Scientist: The target is YhcF, a GntR-family DNA-binding transcriptional regulator from Cellulomonas sp. SLBN-39: MPVYEQIRGQVAGLVQIGVLRGGERLPSVRALASDLGVAVNTVARAYQELQAGGYVVTSRRGGTQVVGSPPTHDLGPVREAAAVLARRARDLGVDADSVHAFVAEAIRLEEAADGS

The starting antibody Fv, numbered sequentially along each chain, is: VH: QVQLVQSGAEVKKPGASVKLSCKASGYTFTDYYIHWVRQAPGQSLEWLGWIDPEDGETQYSQKFQDRVTITRDTSARTSYMELSSLRSGDTAVYFCARMDNNLYYNILDYWGKGTLVTVSS VL: DIQMTQSPDSLAVSLGERATINCKSSQSLVSWLYGKNSLAWYQQKPGQPPKVLIYWASSRASGVPDRFSASGSGTDFTLTISSLQAADVAVYYCHQHKNRTSTFGQGTKVEIK

Here is the predicted structure of the unmutated complex.
Amino acid sequence: MPVYEQIRGQVAGLVQIGVLRGGERLPSVRALASDLGVAVNTVARAYQELQAGGYVVTSRRGGTQVVGSPPTHDLGPVREAAAVLARRARDLGVDADSVHAFVAEAIRLEEAADGS
Amino acid sequence: QVQLVQSGAEVKKPGASVKLSCKASGYTFTDYYIHWVRQAPGQSLEWLGWIDPEDGETQYSQKFQDRVTITRDTSARTSYMELSSLRSGDTAVYFCARMDNNLYYNILDYWGKGTLVTVSS
Amino acid sequence: DIQMTQSPDSLAVSLGERATINCKSSQSLVSWLYGKNSLAWYQQKPGQPPKVLIYWASSRASGVPDRFSASGSGTDFTLTISSLQAADVAVYYCHQHKNRTSTFGQGTKVEIK
Repeated sequence: MPVYEQIRGQVAGLVQIGVLRGGERLPSVRALASDLGVAVNTVARAYQELQAGGYVVTSRRGGTQVVGSPPTHDLGPVREAAAVLARRARDLGVDADSVHAFVAEAIRLEEAADGS
Repeated sequence: QVQLVQSGAEVKKPGASVKLSCKASGYTFTDYYIHWVRQAPGQSLEWLGWIDPEDGETQYSQKFQDRVTITRDTSARTSYMELSSLRSGDTAVYFCARMDNNLYYNILDYWGKGTLVTVSS
Repeated sequence: DIQMTQSPDSLAVSLGERATINCKSSQSLVSWLYGKNSLAWYQQKPGQPPKVLIYWASSRASGVPDRFSASGSGTDFTLTISSLQAADVAVYYCHQHKNRTSTFGQGTKVEIK
């Protein structure tokens, strides 16, 4: 999965779950590139894709901001899957750090398959 | 299997340039940044720069920015590092390493074996 | 560039004893986007390239034994080997990947006493 798509997905996810609220300002392209240790153009492309997806808008004096009524997804199925995972982990005695590692790897594999 | 295969050892005179190669296999070349890191004998690791192989954008260490050039050839799945105006202090093993583009890990996960460059008069 | 300072420069530890390595950065390594510390620990044996041990300051990489642990936040970080084995004789580096650059600490050589 290209780096710009990883950034786009992470920001879109924060918007979808309400961590980044409507009207909230994102870091400048340069500030986020510094935060992540990536190319400025990589972040710029991620922001362009976020705008194309209806998550953010860029203005000359306000920078890049979350739109007032951003796209949301029904997260019910994802919450249900997480509850099943948590129950399985508890029943098998799997600790939380291991569960987080399993989820991170599963996401990596989904992203790799999507980029085939 | 992910592999980074580096070019063979080089012996150079002061004032010359060297261009090293790092051929990637076993993954999508343009999805991961390549970092170049060197290590003089008995010394610490020293970062030189990185390249985004997708569009060729680079970032260099301030120490080396006037002498280092990192490039790539996407069809050959190869990154190159050229260091100019060589001096005896540039004698080192030069590594290439893959940056995990999944920002979940933010690590140099696969390394080449390194290329020894010896600069002597 | 962010400065990374390790201590001690070298460490001699008896087999089965605890080894502790410290790393300090000149500025916070907390990522705005991920809310995690952009710090890794690498092990390097003579004649070999570095191998990652720890990512995001505290998470063990795949295949790393559980005697390796790490902690820390912001600017202060620690790598611990709970029971030193012969295979752990190496140089250990902390590493940051923030501010569009990478910086390694100067390294800590771990030896058997």

Colleague: All the structures and binding outcomes here are computed predictions, not assay measurements.

Scientist: The first variant pairs VH Y32W with VL S59T, where neither original residue steadily touches the target. Is it worth synthesizing for tighter binding?

Colleague: Probably not; predicted binding looks unchanged. Neither replacement makes steady contact either, and the starting antibody remains the working design.

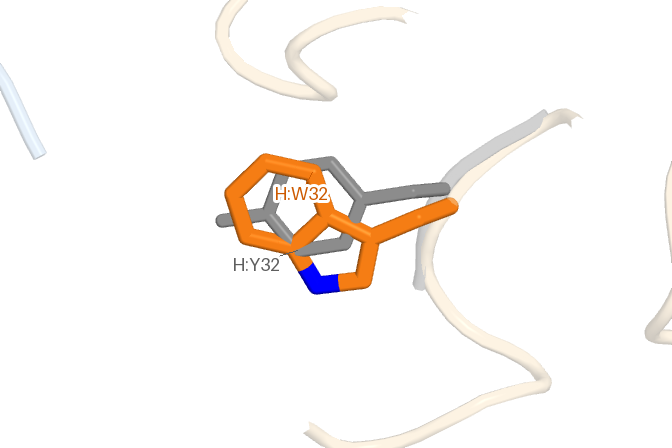
VH Y32W, with the old binder overlaid on the new pose, old side chain gray, new orange, and no target residue (otherwise blue) close enough to draw. The close-ups each come from a single predicted structure, whose polar contacts are dashed; a bond that most other predictions lack is treated as absent in the text.

Scientist: Take VL S31D and L33F. Ser31 hydrogen-bonds to target Asp35, as does the backbone of Leu33, which also rests against target Gln10 and Leu36. An improvement?

Colleague: No, a large predicted step backward, with no reliable pose. Aspartate may repel target Asp35, or phenylalanine may crowd the leucine's site.

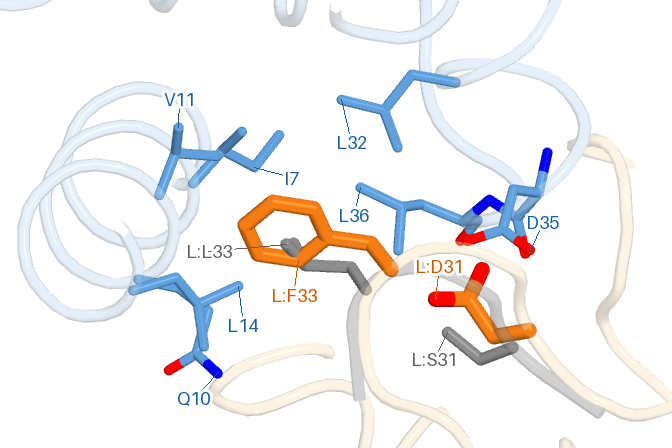
VL S31D and L33F overlaid on the earlier pose, near target Gln10, Asp35 and Leu36.

Scientist: Now VH Y33E with VL W32Y. Tyr33 contacts target Val3, Val38, Ala39 and Thr42; Trp32 contacts target Leu20, Pro27, Leu32 and Asp35. Is this worse?

Colleague: Yes, far worse in the predictions, and its placement is uncertain. Both substitutions plausibly sacrifice hydrophobic packing.

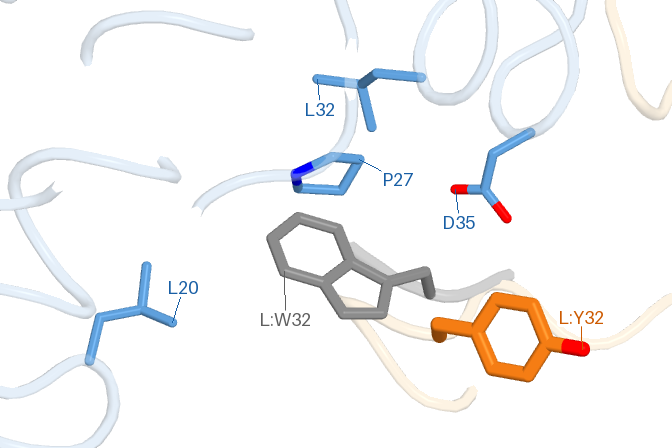
VL W32Y overlaid on the earlier pose, near target Leu20, Pro27, Leu32 and Asp35.

Scientist: VH N106M changes a residue without steady contacts, while VL S31K replaces the serine bonded to target Asp35. Does this outperform the working design?

Colleague: No, it is predicted to underperform badly, without a dependable pose. Lysine complements aspartate's charge, but this spot may need something small. The methionine could also be responsible.

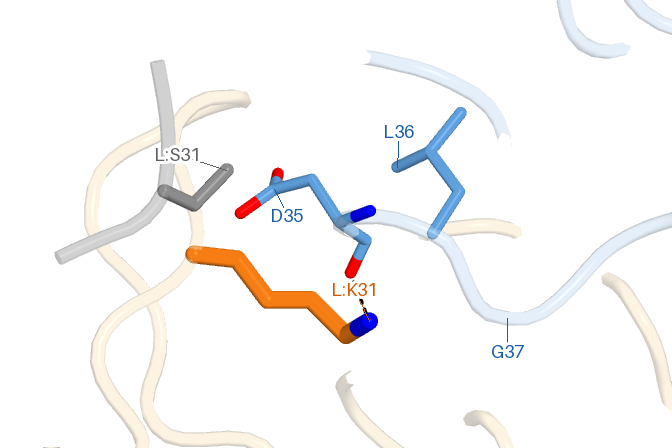
VL S31K beside target Asp35, Leu36 and Gly37.

Scientist: Is binding impaired by VH Y33K and N101P? Both original residues lean on target Val3, and Tyr33 also hydrogen-bonds to target Ala39 and Thr42.

Colleague: Yes, predicted binding is impaired, and no convincing pose emerges. Lysine may replace the ring poorly, or proline may distort CDR-H3.

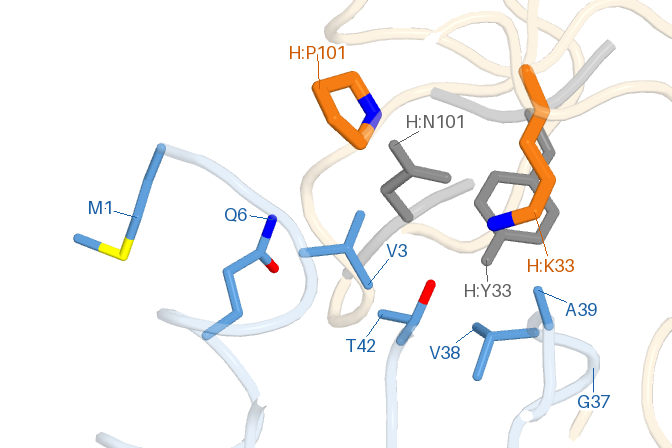
VH Y33K and N101P near target Val3, Val38, Ala39 and Thr42.

Scientist: VH I107Y and VL S38Y both replace residues lacking steady target contacts. Worth making?

Colleague: Likely yes; predicted binding improves, and this becomes the working design. VL Tyr38 grazes target Asp35 and Leu36, while VH Tyr107 makes no steady contact. The pose shifts: VL Trp32 gains target Leu26, VL Asn99 forms a backbone bond with target Asp35, and VH contacts with target Met1 and Val38 are lost. Either tyrosine might encourage this reseating.

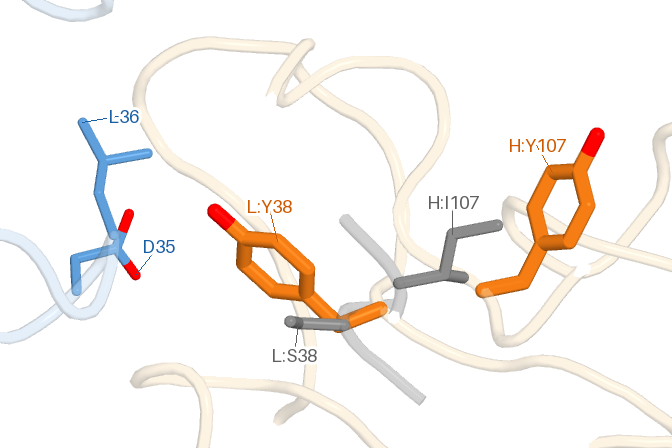
VL S38Y and VH I107Y, with target Asp35 and Leu36.

Scientist: Consider VL Y34I and N99T. Tyr34 lies against target Gln10, and Asn99 makes that backbone bond. Are they an improvement?

Colleague: No, a major predicted setback, with no trustworthy pose. Both replacements branch close to the backbone, which might disturb their loops.

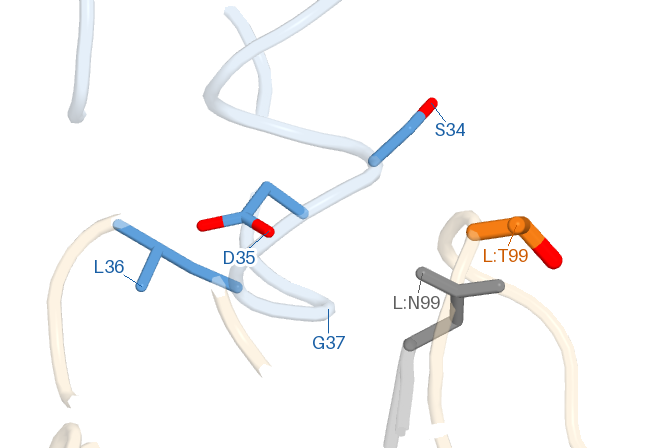
VL N99T beside target Ser34, Asp35, Leu36 and Gly37.

Scientist: VL Y34F also alters the residue against target Gln10, paired with S59T at a noncontacting VL position. Is it worse?

Colleague: No, it is predicted to be better, and both substitutions carry forward. Phe34 still meets target Gln10, suggesting the ring suffices. Thr59 makes no steady contact and VL Leu33 loses target Ile7, so the contacts don't explain the gain.

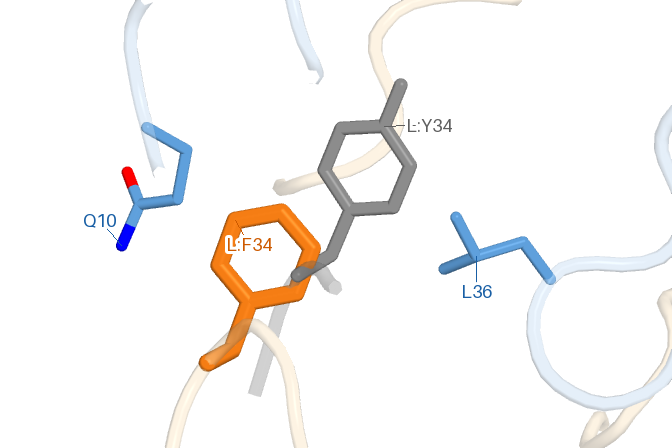
VL Y34F with target Gln10 and Leu36.

Scientist: VL Y38T replaces the tyrosine now resting on target Asp35, and VL T59S restores the noncontacting serine. Does that outperform the working design?

Colleague: No, it falls far behind in the predictions. Neither new residue makes steady contact. VL Ser31 and Trp32 gain hydrogen bonds to target Asp35, but Trp32 loses target Val11 and VL Leu33 loses its bond to target Gln10. Threonine may be too short, though the reversion could contribute.

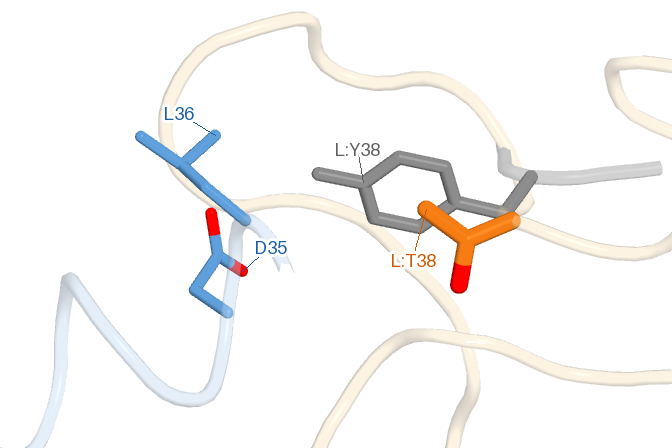
VL Y38T with target Asp35 and Leu36.

Scientist: VH D100Y replaces an aspartate without steady contacts, and VL F34Y restores the hydroxyl on the ring against target Gln10. Is binding impaired?

Colleague: Not at all; predicted binding is enhanced, making this the working design. VH Tyr100 brushes target Arg108, and VL Tyr34 keeps target Gln10. VH Asn102 gains a hydrogen bond to target Gln6 as VH Asn101 loses one, and VL Leu33 regains target Ile7, although VL Asp66 approaches the like-charged target Asp95. CDR-H3 may sit better, but neither substitution earns the credit alone.

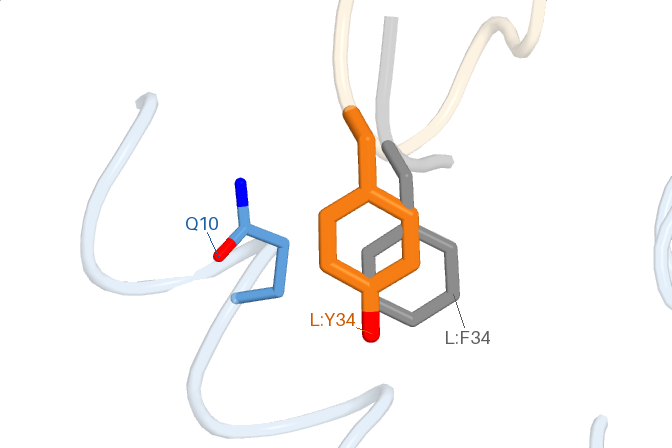
VL F34Y beside target Gln10.

Scientist: What about VH N102P with VL R60H? Asn102 bonds to target Gln6, and Arg60 forms a salt bridge with target Asp97. Worth synthesizing?

Colleague: No, it probably binds far worse, and the pose is unresolved. Proline lacks asparagine's amide, and the shorter, mostly neutral histidine is unlikely to sustain the bridge.

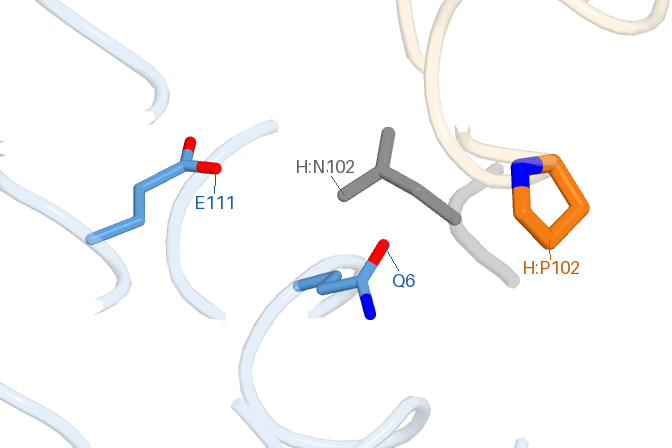
VH N102P overlaid on the earlier pose, near target Gln6 and Glu111.

Scientist: Take VL W32F and Y38H. Trp32 now spans target Val11, Leu20, Leu26, Pro27 and Leu32; Tyr38 packs against and hydrogen-bonds to target Asp35. An improvement?

Colleague: No, a big predicted step backward. Of those five, Phe32 keeps only Pro27 and Leu32, adding a backbone bond to target Asp35. His38 makes no steady contact, and CDR-H3 loses contacts with target Val3 and Gln6. The smaller rings apparently lack reach.

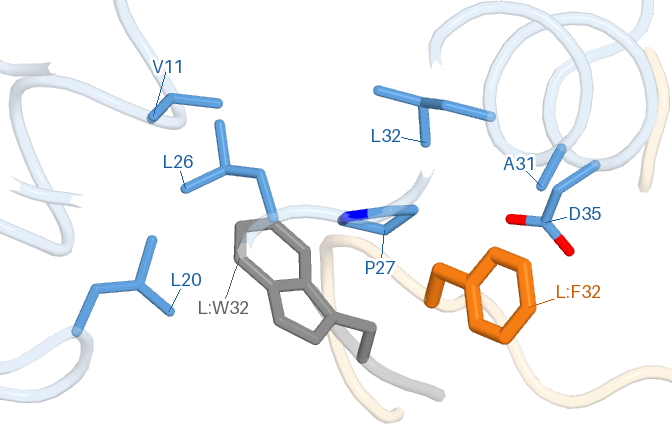
VL W32F with target Val11, Leu20, Leu26, Pro27 and Leu32.

Scientist: VH Y100W enlarges the ring grazing target Arg108, and VL N99K changes the residue backbone-bonded to target Asp35. Is this worse?

Colleague: Yes, much worse by prediction. Trp100 meets target Glu111, while Lys99 lies against target Ser34 and Asp35 without that bond. VH Asn102 and Leu103 lose contacts with target Gln6, and VH Tyr105 loses target Arg108. Added bulk may displace CDR-H3.

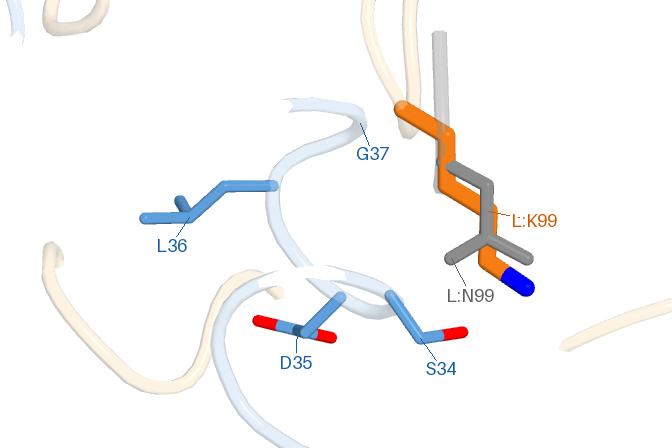
VL N99K beside target Ser34, Asp35, Leu36 and Gly37.

Scientist: VH L103R replaces the leucine nestled against target Val3, Gln6, Ile7 and Leu36, while VL W32F changes the tryptophan on the hydrophobic patch. Does this outperform the working design?

Colleague: No, it is expected to underperform severely and has no credible pose. Arginine would bring charge into largely nonpolar surroundings, perhaps compounding the smaller ring's lost coverage.

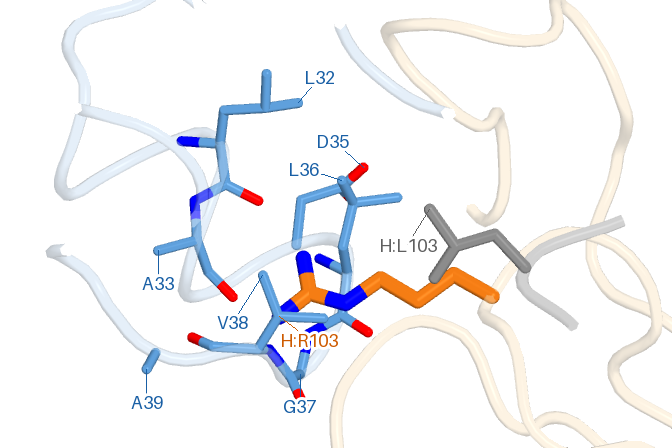
VH L103R overlaid on the earlier pose, near target Leu32, Asp35, Leu36 and Val38.

Scientist: Is binding impaired by VH Y105Q with VL Y38S? Tyr105 lies on target Ala104 and Arg108, bonding to Ala104's backbone; Tyr38 holds target Asp35.

Colleague: Yes, heavily in the predictions, leaving the pose uncertain. Both replacements can hydrogen-bond, but they probably miss tyrosine's combination of reach and flat packing surface.

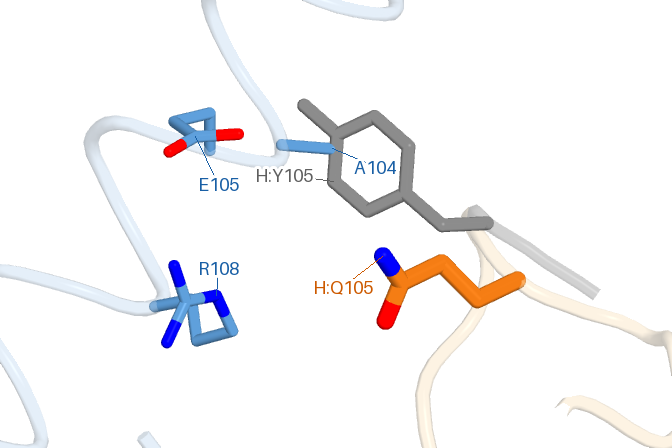
VH Y105Q with target Ala104, Glu105 and Arg108.

Scientist: VL W32I changes that same patch-covering tryptophan, and VL R100H replaces an arginine against target Gly37. Worth making?

Colleague: No, it likely binds far worse. Ile32 touches target Pro27, Ala31, Leu32 and Asp35 but misses Val11, Leu20 and Leu26. His100 only skims target Leu36 and Gly37, and CDR-H3's contacts rearrange. Hydrophobicity without tryptophan's breadth seems insufficient, though histidine may share the blame.

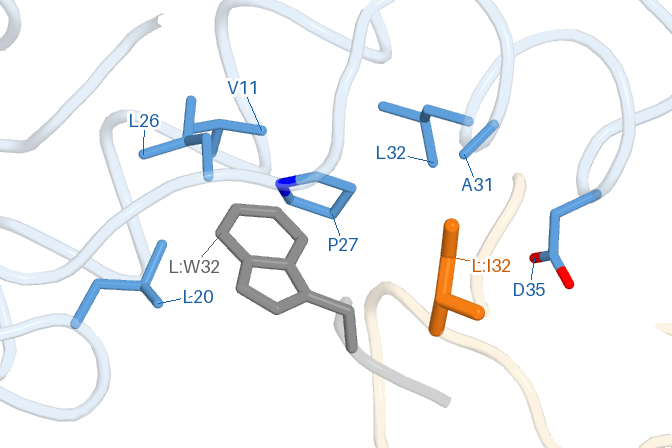
VL W32I with target Val11, Leu20, Leu26, Pro27, Ala31 and Leu32.

Scientist: VH N102H and L103T change both residues hydrogen-bonded to target Gln6, including the leucine against target Val3, Ile7 and Leu36. An improvement?

Colleague: No, a steep predicted decline, with no settled pose. Threonine offers less nonpolar surface, and histidine may not reproduce asparagine's bonding geometry.

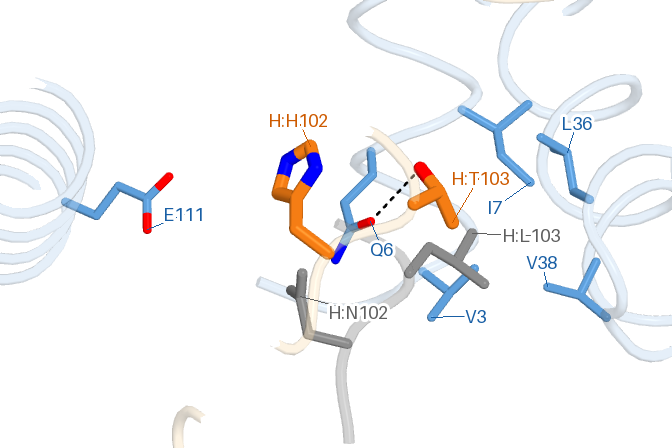
VH N102H and L103T near target Val3, Gln6, Ile7 and Leu36.

Scientist: Which design is best overall?

Colleague: The one carrying VH D100Y and I107Y with VL S38Y and S59T. It is predicted to bind far better than the start, with moderate confidence in its interface.

Its sequence is: VH: QVQLVQSGAEVKKPGASVKLSCKASGYTFTDYYIHWVRQAPGQSLEWLGWIDPEDGETQYSQKFQDRVTITRDTSARTSYMELSSLRSGDTAVYFCARMYNNLYYNYLDYWGKGTLVTVSS VL: DIQMTQSPDSLAVSLGERATINCKSSQSLVSWLYGKNYLAWYQQKPGQPPKVLIYWASTRASGVPDRFSASGSGTDFTLTISSLQAADVAVYYCHQHKNRTSTFGQGTKVEIK

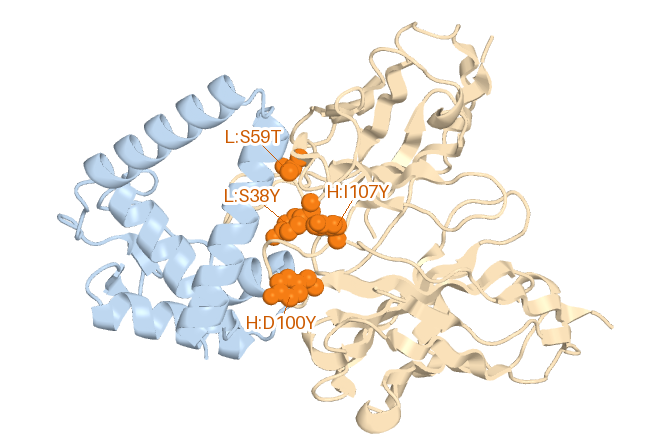
The final complex, with the target pale blue, the binder pale orange and the side chains that differ from the start as orange spheres.

Scientist: So what does this target want from a binder?

Colleague: The predictions favor hydrophobic coverage: a broad tryptophan at VL 32 across target Val11, Leu20, Leu26, Pro27 and Leu32, and leucines at VH 103 and VL 33 against target Ile7 and Leu36. Target Gln10 accepts either tyrosine or phenylalanine at VL 34.

Among polar contacts, they favor surrounding target Asp35 with VL Tyr38, a salt bridge from VL Lys98 and the backbone of VL Asn99. VH Asn102 bonds to target Gln6, VH Tyr105 covers target Ala104 and Arg108, and VL Arg60 pairs with target Asp97.

They argue against shrinking VL Trp32 or Tyr38, putting charge at VL 31, making VH 103 polar, or adding proline at VH 101 or 102. Since the substitutions all come in pairs, these single-position preferences remain inferences.